Student: The target is antibiotic biosynthesis monooxygenase: MAKVGLFVRLEAKPGKEQAVADFLRGGLALVEQEPETTTWYGIQLGPSTFGIFDTFPDEAGRKAHLGGKVAEALFAHAPDLLAAEPTIEMVDVLASKGA

The starting binder is a nanobody, numbered sequentially along its chain: DVQLVESGGGLVQPGGSLRLSCAASGRTSDIIGMGWFRQAPGKAREFVVAINYRDNTKDAVSLEGRFTISRDNAKNTVYLQINSLRPEDTAVYYCASSNRILIIRPLRPEDFQYWGQGTLVTVSS

Here is the predicted structure of the unmutated complex.
């Protein structure tokens, strides 16, 4: 059962909105290689505002994800794609359906 | 919330070195990155150096590598090592923390949510 999660906010540079969306779509392949990542959603919050919401069974799984390939790819592409520093919020999962 | 307390400021001679400390307390699990700023009399607050949760560091190019940040996770503390001190380094040095990754330049005060009260460094002959 997932007990903890991350909420990441991404603000795209003007003209980079589709590139951020594509980056998120491509992130699925990387995250499929992470056995401790229970759920992962690349999401769009507005025309230039995107996010990631993901969950883990425990803090060890979350730490592994934060040190993993998705994070590495984000660090590599963020300067070219994003208008502002990505934010990361540590969340507790209080309730869920499906996972 | 996060509380930050700087220490280690003082009077030093030109060419000397100084190490500042910043201890974090409170909701420290919310900290994604930390950094140092400084403010000289009559000037705007200036970015010095920052470190994120993956130990990536960014420094202000104008400071010529004389300022180095390090972190002790066991103590929730970051350090600022200042070498080859010059009179123009005289300033109040502020520690700051952020829920941002801190990888996009330039880093600005608005990228940080919590701030310490500052510690004064005076460089005089």
């Amino acid at each position: 059962m997932a007990k903890v999660g991350l909420f990441v906010r991404l603000e795209a540079k003007p003209g980079k909105e589709q590139a951020v969306a594509d980056f998120l779509r491509g992130g699925l392949a990387l995250v499929e290689q992470e056995p401790e990542t229970t759920t992962w959603y690349g999401i769009q919050l507005g025309p230039s505002t995107f996010g990631i919401f993901d969950t883990f069974p425990d803090e060890a799984g979350r730490k592994a994800h934060l040190g993993g390939k998705v994070a590495e790819a984000l660090f590599a592409h963020a300067p070219d794609l994003l208008a502002a520093e990505p934010t990361i919020e540590m969340v507790d999962v209080l309730a869920s359906k499906g996972a | 919330d996060v509380q930050l307390v700087e220490s280690g400021g003082g009077l030093v001679q030109p060419g000397g070195s100084l190490r500042l400390s910043c201890a974090a307390s409170g909701r420290t699990s919310d900290i994604i990155g930390m950094g140092w700023f400084r403010q000289a009399p009559g000037k705007a607050r200036e970015f010095v150096v920052a470190i994120n949760y993956r130990d990536n560091t960014k420094d202000a190019v104008s400071l010529e590598g004389r300022f180095t940040i390090s972190r002790d996770n066991a103590k929730n503390t970051v350090y600022l090592q200042i070498n080859s001190l010059r009179p123009e380094d005289t300033a109040v040095y502020y520690c700051a923390s952020s829920n941002r990754i801190l990888i996009i330049r330039p880093l600005r005060p608005e990228d940080f949510q919590y701030w310490g009260q500052g510690t004064l460094v005076t460089v005089s002959s």

Tutor: All structures and outcomes here are computed predictions, not measurements.

Student: The binder's I32, in CDR1, rests against target I88. What is the expected binding outcome of I32Y?

Tutor: Probably diminished binding. The mutant cannot be placed reliably on the target, perhaps because a tyrosine ring is too bulky beside I88.

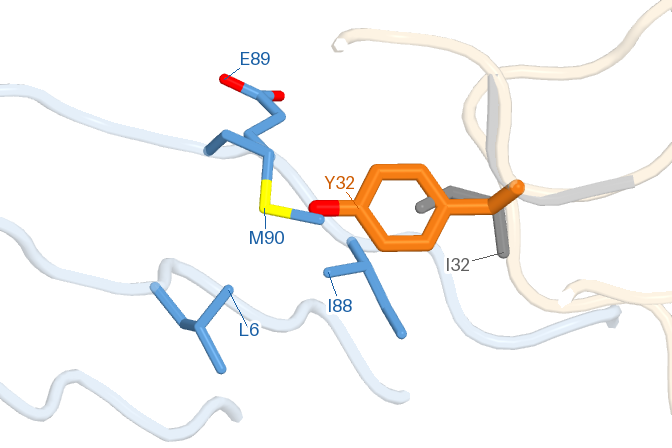
I32Y laid onto the earlier design's pose near target I88, E89 and M90, with the old side chain gray, the new one orange and target residues blue. Only one of the repeated predictions is pictured each time, with dashes for its possible hydrogen bonds; the description keeps to bonds found in a majority of the models.

Student: In CDR3, I104 touches target A78 and E85, and its backbone hydrogen-bonds to E85. Does I104L push affinity up or down?

Tutor: Up, by prediction, so we keep it. Leucine retains those contacts and adds target P79 and A84, probably because branching farther from the backbone extends its reach. Elsewhere, binder N52 meets target F75, and binder R54 meets A71.

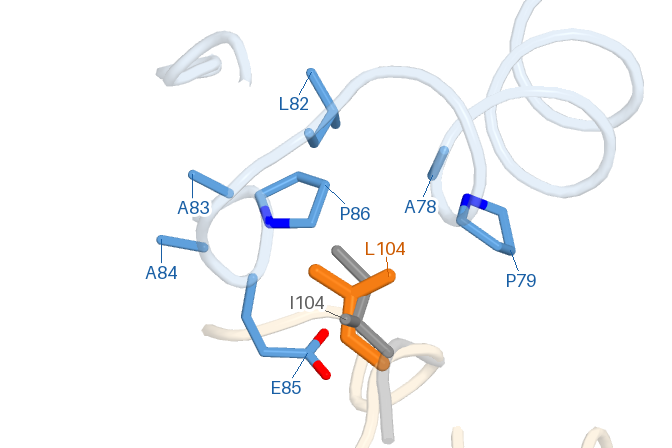
I104L beside target A78, P79, A84 and E85.

Student: Binder I101 contacts target F75, P86 and I88, with a backbone-to-backbone hydrogen bond to P86. Would I101L bind better or worse than the best design so far?

Tutor: Far better, the models predict, and it carries forward. Leucine keeps all of that and reaches target L74, while binder I103 gains contact with P86. Its shape seems to fill this hydrophobic hollow more fully.

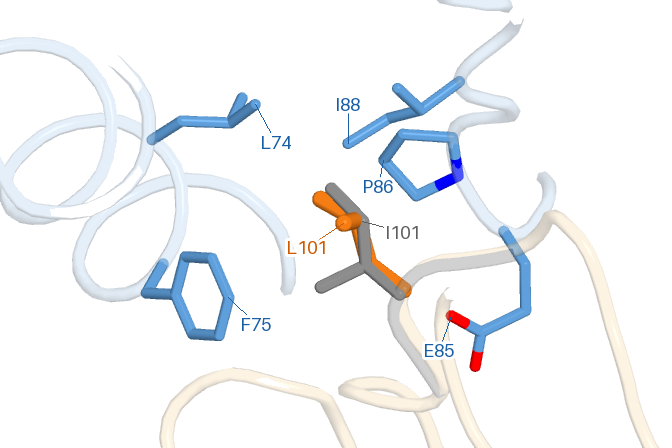
I101L among target L74, F75, P86 and I88.

Student: In CDR2, R54 hydrogen-bonds to the target backbone at L66 and G67 and lies against G67, A71 and F75. What should we expect from R54Y?

Tutor: Probably much weaker binding. Tyrosine bonds to L66 and touches L66 and F75, but loses G67 and A71. Binder N52 and Y53 leave F75, and Y53 loses its own bond to L66. A new bond from binder R100 to the E85 backbone apparently cannot offset this disturbance of CDR2.

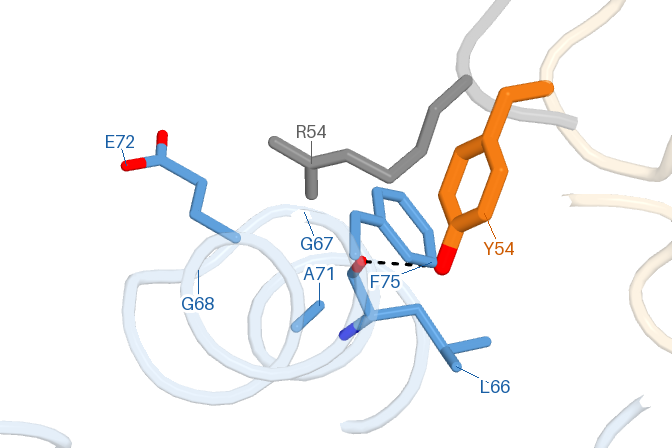
R54Y near target L66, G67, A71 and F75.

Student: Binder I103 touches target F75, A78 and P86, and its backbone bonds to E85. Which way does I103W move affinity?

Tutor: Sharply down, as modelled. No dependable binding arrangement emerges. Tryptophan may simply need more room than those residues leave.

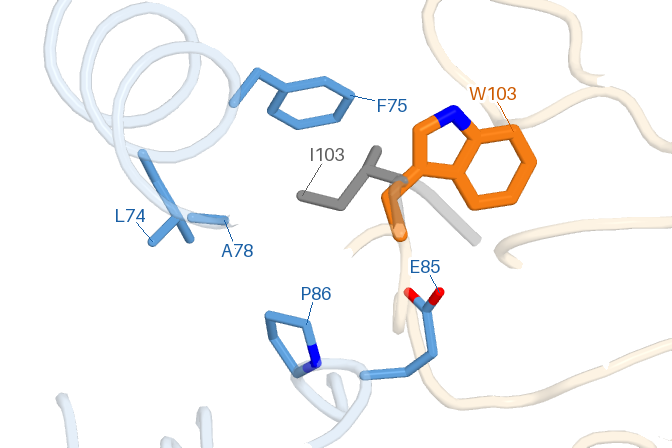
I103W laid onto the earlier design's pose near target F75, A78 and P86.

Student: Binder Y53 lies against target L66 and F75 and hydrogen-bonds to the L66 backbone. Is Y53K better or worse than the best design so far?

Tutor: It is predicted to be far worse, and its position on the target is uncertain. Lysine can donate hydrogen bonds, but a flexible, charged chain is likely a poor substitute for a ring against these nonpolar residues.

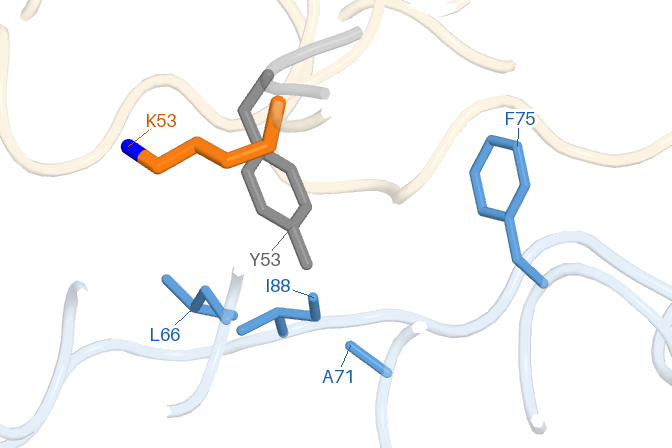
Y53K near target L66 and F75.

Student: Back to binder R54, with its bonds to the target backbone at L66 and G67. What is the expected outcome of R54L?

Tutor: Probably diminished binding. Leucine touches only F75, and binder N52 and N56 lose their contact with that ring. Its side chain cannot hydrogen-bond, which plausibly removes an anchor for the loop.

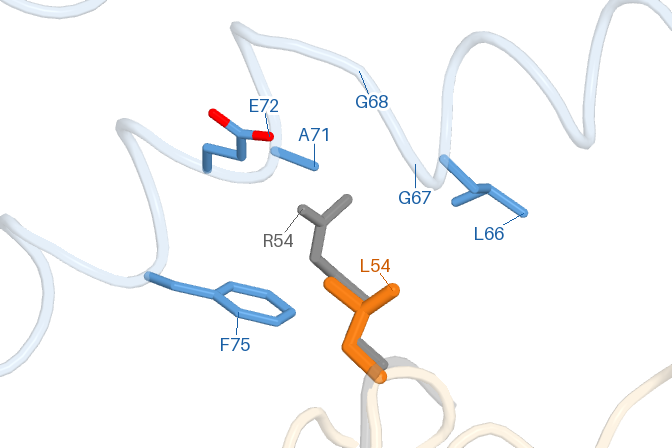
R54L near target L66, G67 and F75.

Student: And does R54G, at that same position, push affinity up or down?

Tutor: Steeply down, in the prediction, with no trustworthy placement. Glycine removes the side chain and may loosen the loop. Together, these replacements suggest that arginine's reach and hydrogen bonding both matter.

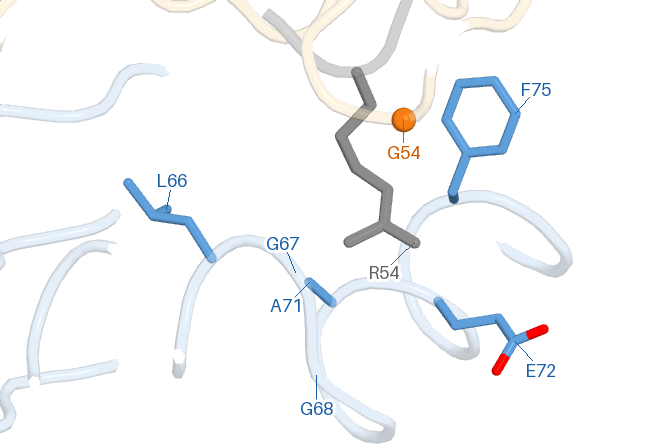
R54G near target L66, G67, A71 and F75.

Student: Binder N56, also in CDR2, touches target F75. Would N56K fare better or worse than the best design so far?

Tutor: Worse, by the computation. Lysine still meets F75, while binder L107 loses contact with target E85. A long, charged chain may suit this spot poorly, though the contacts don't settle why.

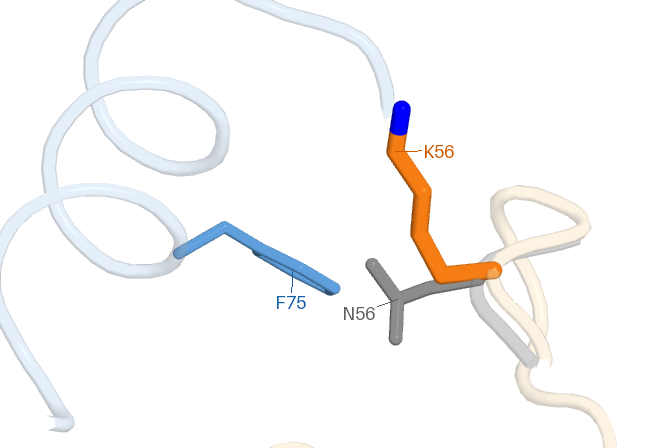
N56K beside target F75.

Student: Binder L101 sits among target L74, F75, P86 and I88, its backbone bonded to P86. What is expected of L101Y?

Tutor: Probably greatly diminished binding. The modelled complex becomes unreliable. A hollow that suits leucine may be too tight for a rigid ring with a polar tip.

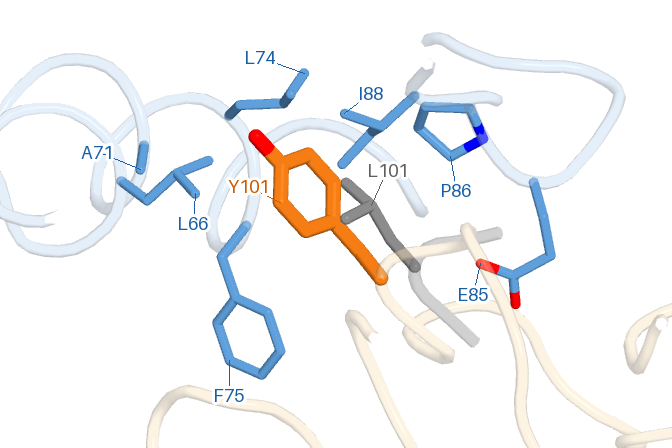
L101Y among target L74, F75, P86 and I88.

Student: Binder L104 touches target A78, P79, L82, A84 and E85, with a backbone bond to E85. Does L104W raise or lower affinity?

Tutor: Predicted affinity falls a long way, and no convincing fit appears. As at 101, leucine seems to use the available space well, whereas a large aromatic probably overfills it.

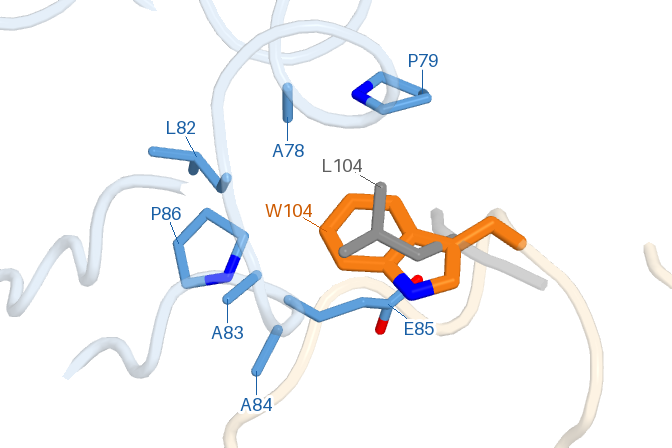
L104W near target A78, P79, L82, A84 and E85.

Student: Farther along CDR3, L107 leans on target E85. Would L107Y bind better or worse than the best design so far?

Tutor: Much worse, the models suggest. Tyrosine only grazes E85. Binder R54 also loses its bond to target G67, and binder N56 leaves F75, so the larger ring may shift how the whole nanobody sits.

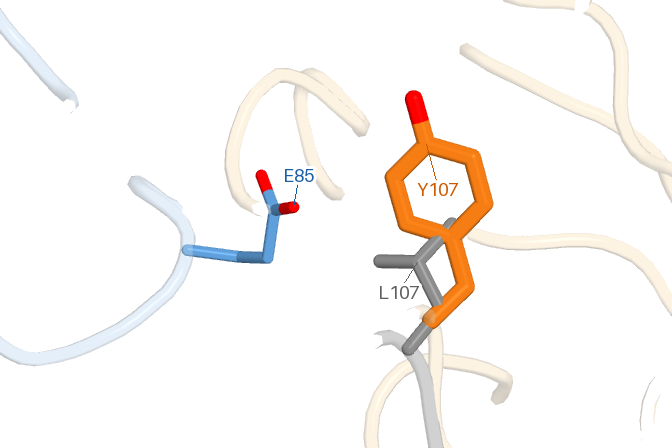
L107Y beside target E85.

Student: Returning to binder N56, against target F75, what is the expected outcome of N56V?

Tutor: Probably improved binding, making this the best design so far. Valine still touches F75, although binder I103 loses contact with P86. No added contact explains the gain, but a compact nonpolar group may suit the ring better than asparagine or lysine does.

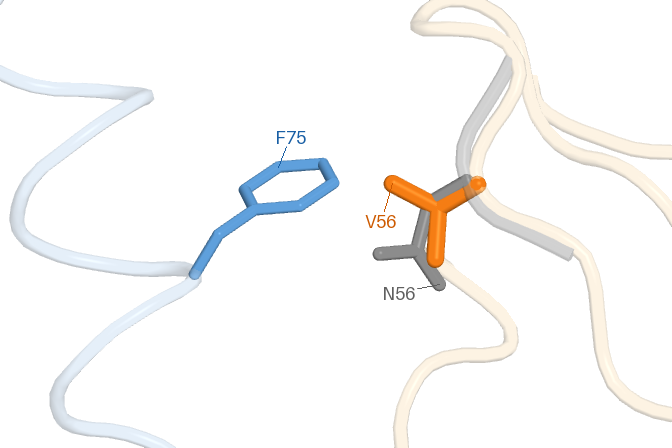
N56V beside target F75.

Student: Binder D111, in CDR3, just brushes target E85. Does D111H send affinity up or down?

Tutor: Far down, according to the prediction. Histidine makes no consistent target contact. Losing so faint a touch hardly explains this; aspartate might instead help hold CDR3 in shape.

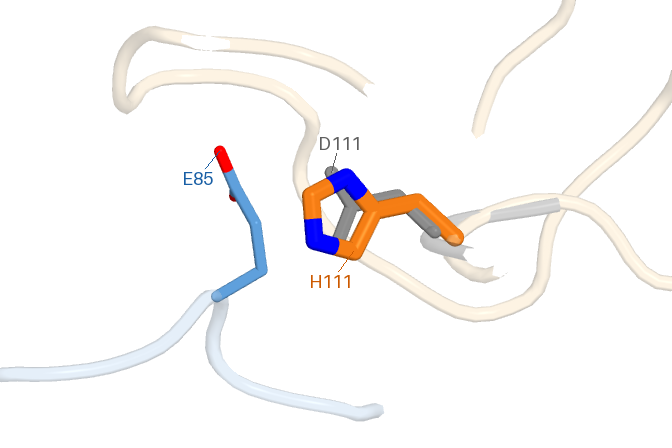
D111H near target E85.

Student: Binder I32 still rests against target I88. Is I32S better or worse than the best design so far?

Tutor: Far worse, as computed, and the binding geometry is uncertain. Small, polar serine probably gives up the hydrophobic contact. With tyrosine also unfavorable, this position seems to prefer a medium-sized aliphatic side chain.

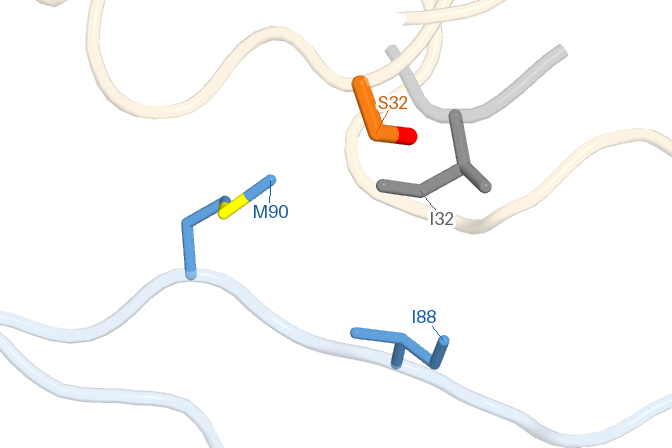
I32S near target I88 and M90.

Student: In CDR3, R100 lies against target E85 and T87. What outcome is expected for R100L?

Tutor: Probably much weaker binding. Leucine touches the same residues, and binder R54 picks up target A71, so the contacts alone don't account for it. One possibility is lost attraction between positive arginine and negative E85.

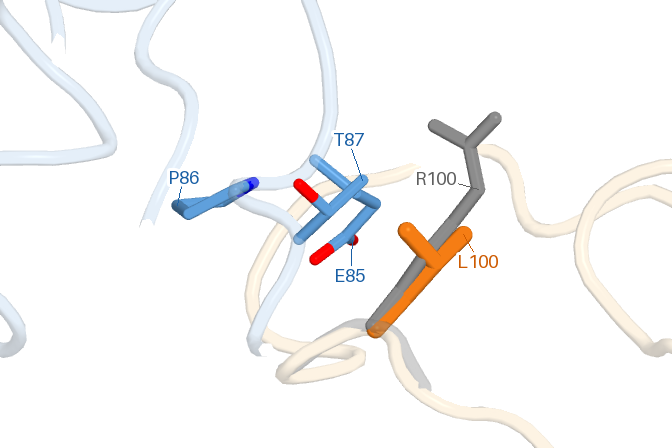
R100L beside target E85, P86 and T87.

Student: Which design comes out best overall?

Tutor: The one carrying I101L + I104L + N56V. It is predicted to bind far better than the start, with a confidently modelled interface.

Its sequence is: DVQLVESGGGLVQPGGSLRLSCAASGRTSDIIGMGWFRQAPGKAREFVVAINYRDVTKDAVSLEGRFTISRDNAKNTVYLQINSLRPEDTAVYYCASSNRLLILRPLRPEDFQYWGQGTLVTVSS

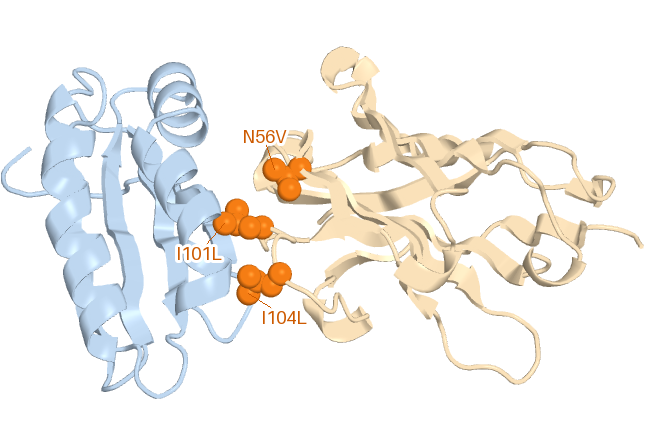
The whole final complex, with the target pale blue, the binder pale orange and side chains that differ from the start as orange spheres.

Student: What does this target want from a binder?

Tutor: The predictions favor a CDR3 running along target E85 to I88, with the backbone of binder N99 bonded to I88, L101 to P86, and L102, I103 and L104 to E85. They favor aliphatic side chains fitted to the neighboring hydrophobic surface: leucine at 101 reaching L74, isoleucine at 103 against F75 and A78, and leucine at 104 reaching P79 and A84. Binder I32 covers target I88, while R100 and L107 lie against E85.

CDR2 gathers around target F75. There the models prefer a ring at 53, compact nonpolar valine at 56, and arginine at 54 to bond to the L66 and G67 backbone.

They disfavor large aromatics at binder positions 32, 101, 103, 104 and 107, serine at 32, lysine at 53 or 56, and every replacement tried for R54, R100 and D111.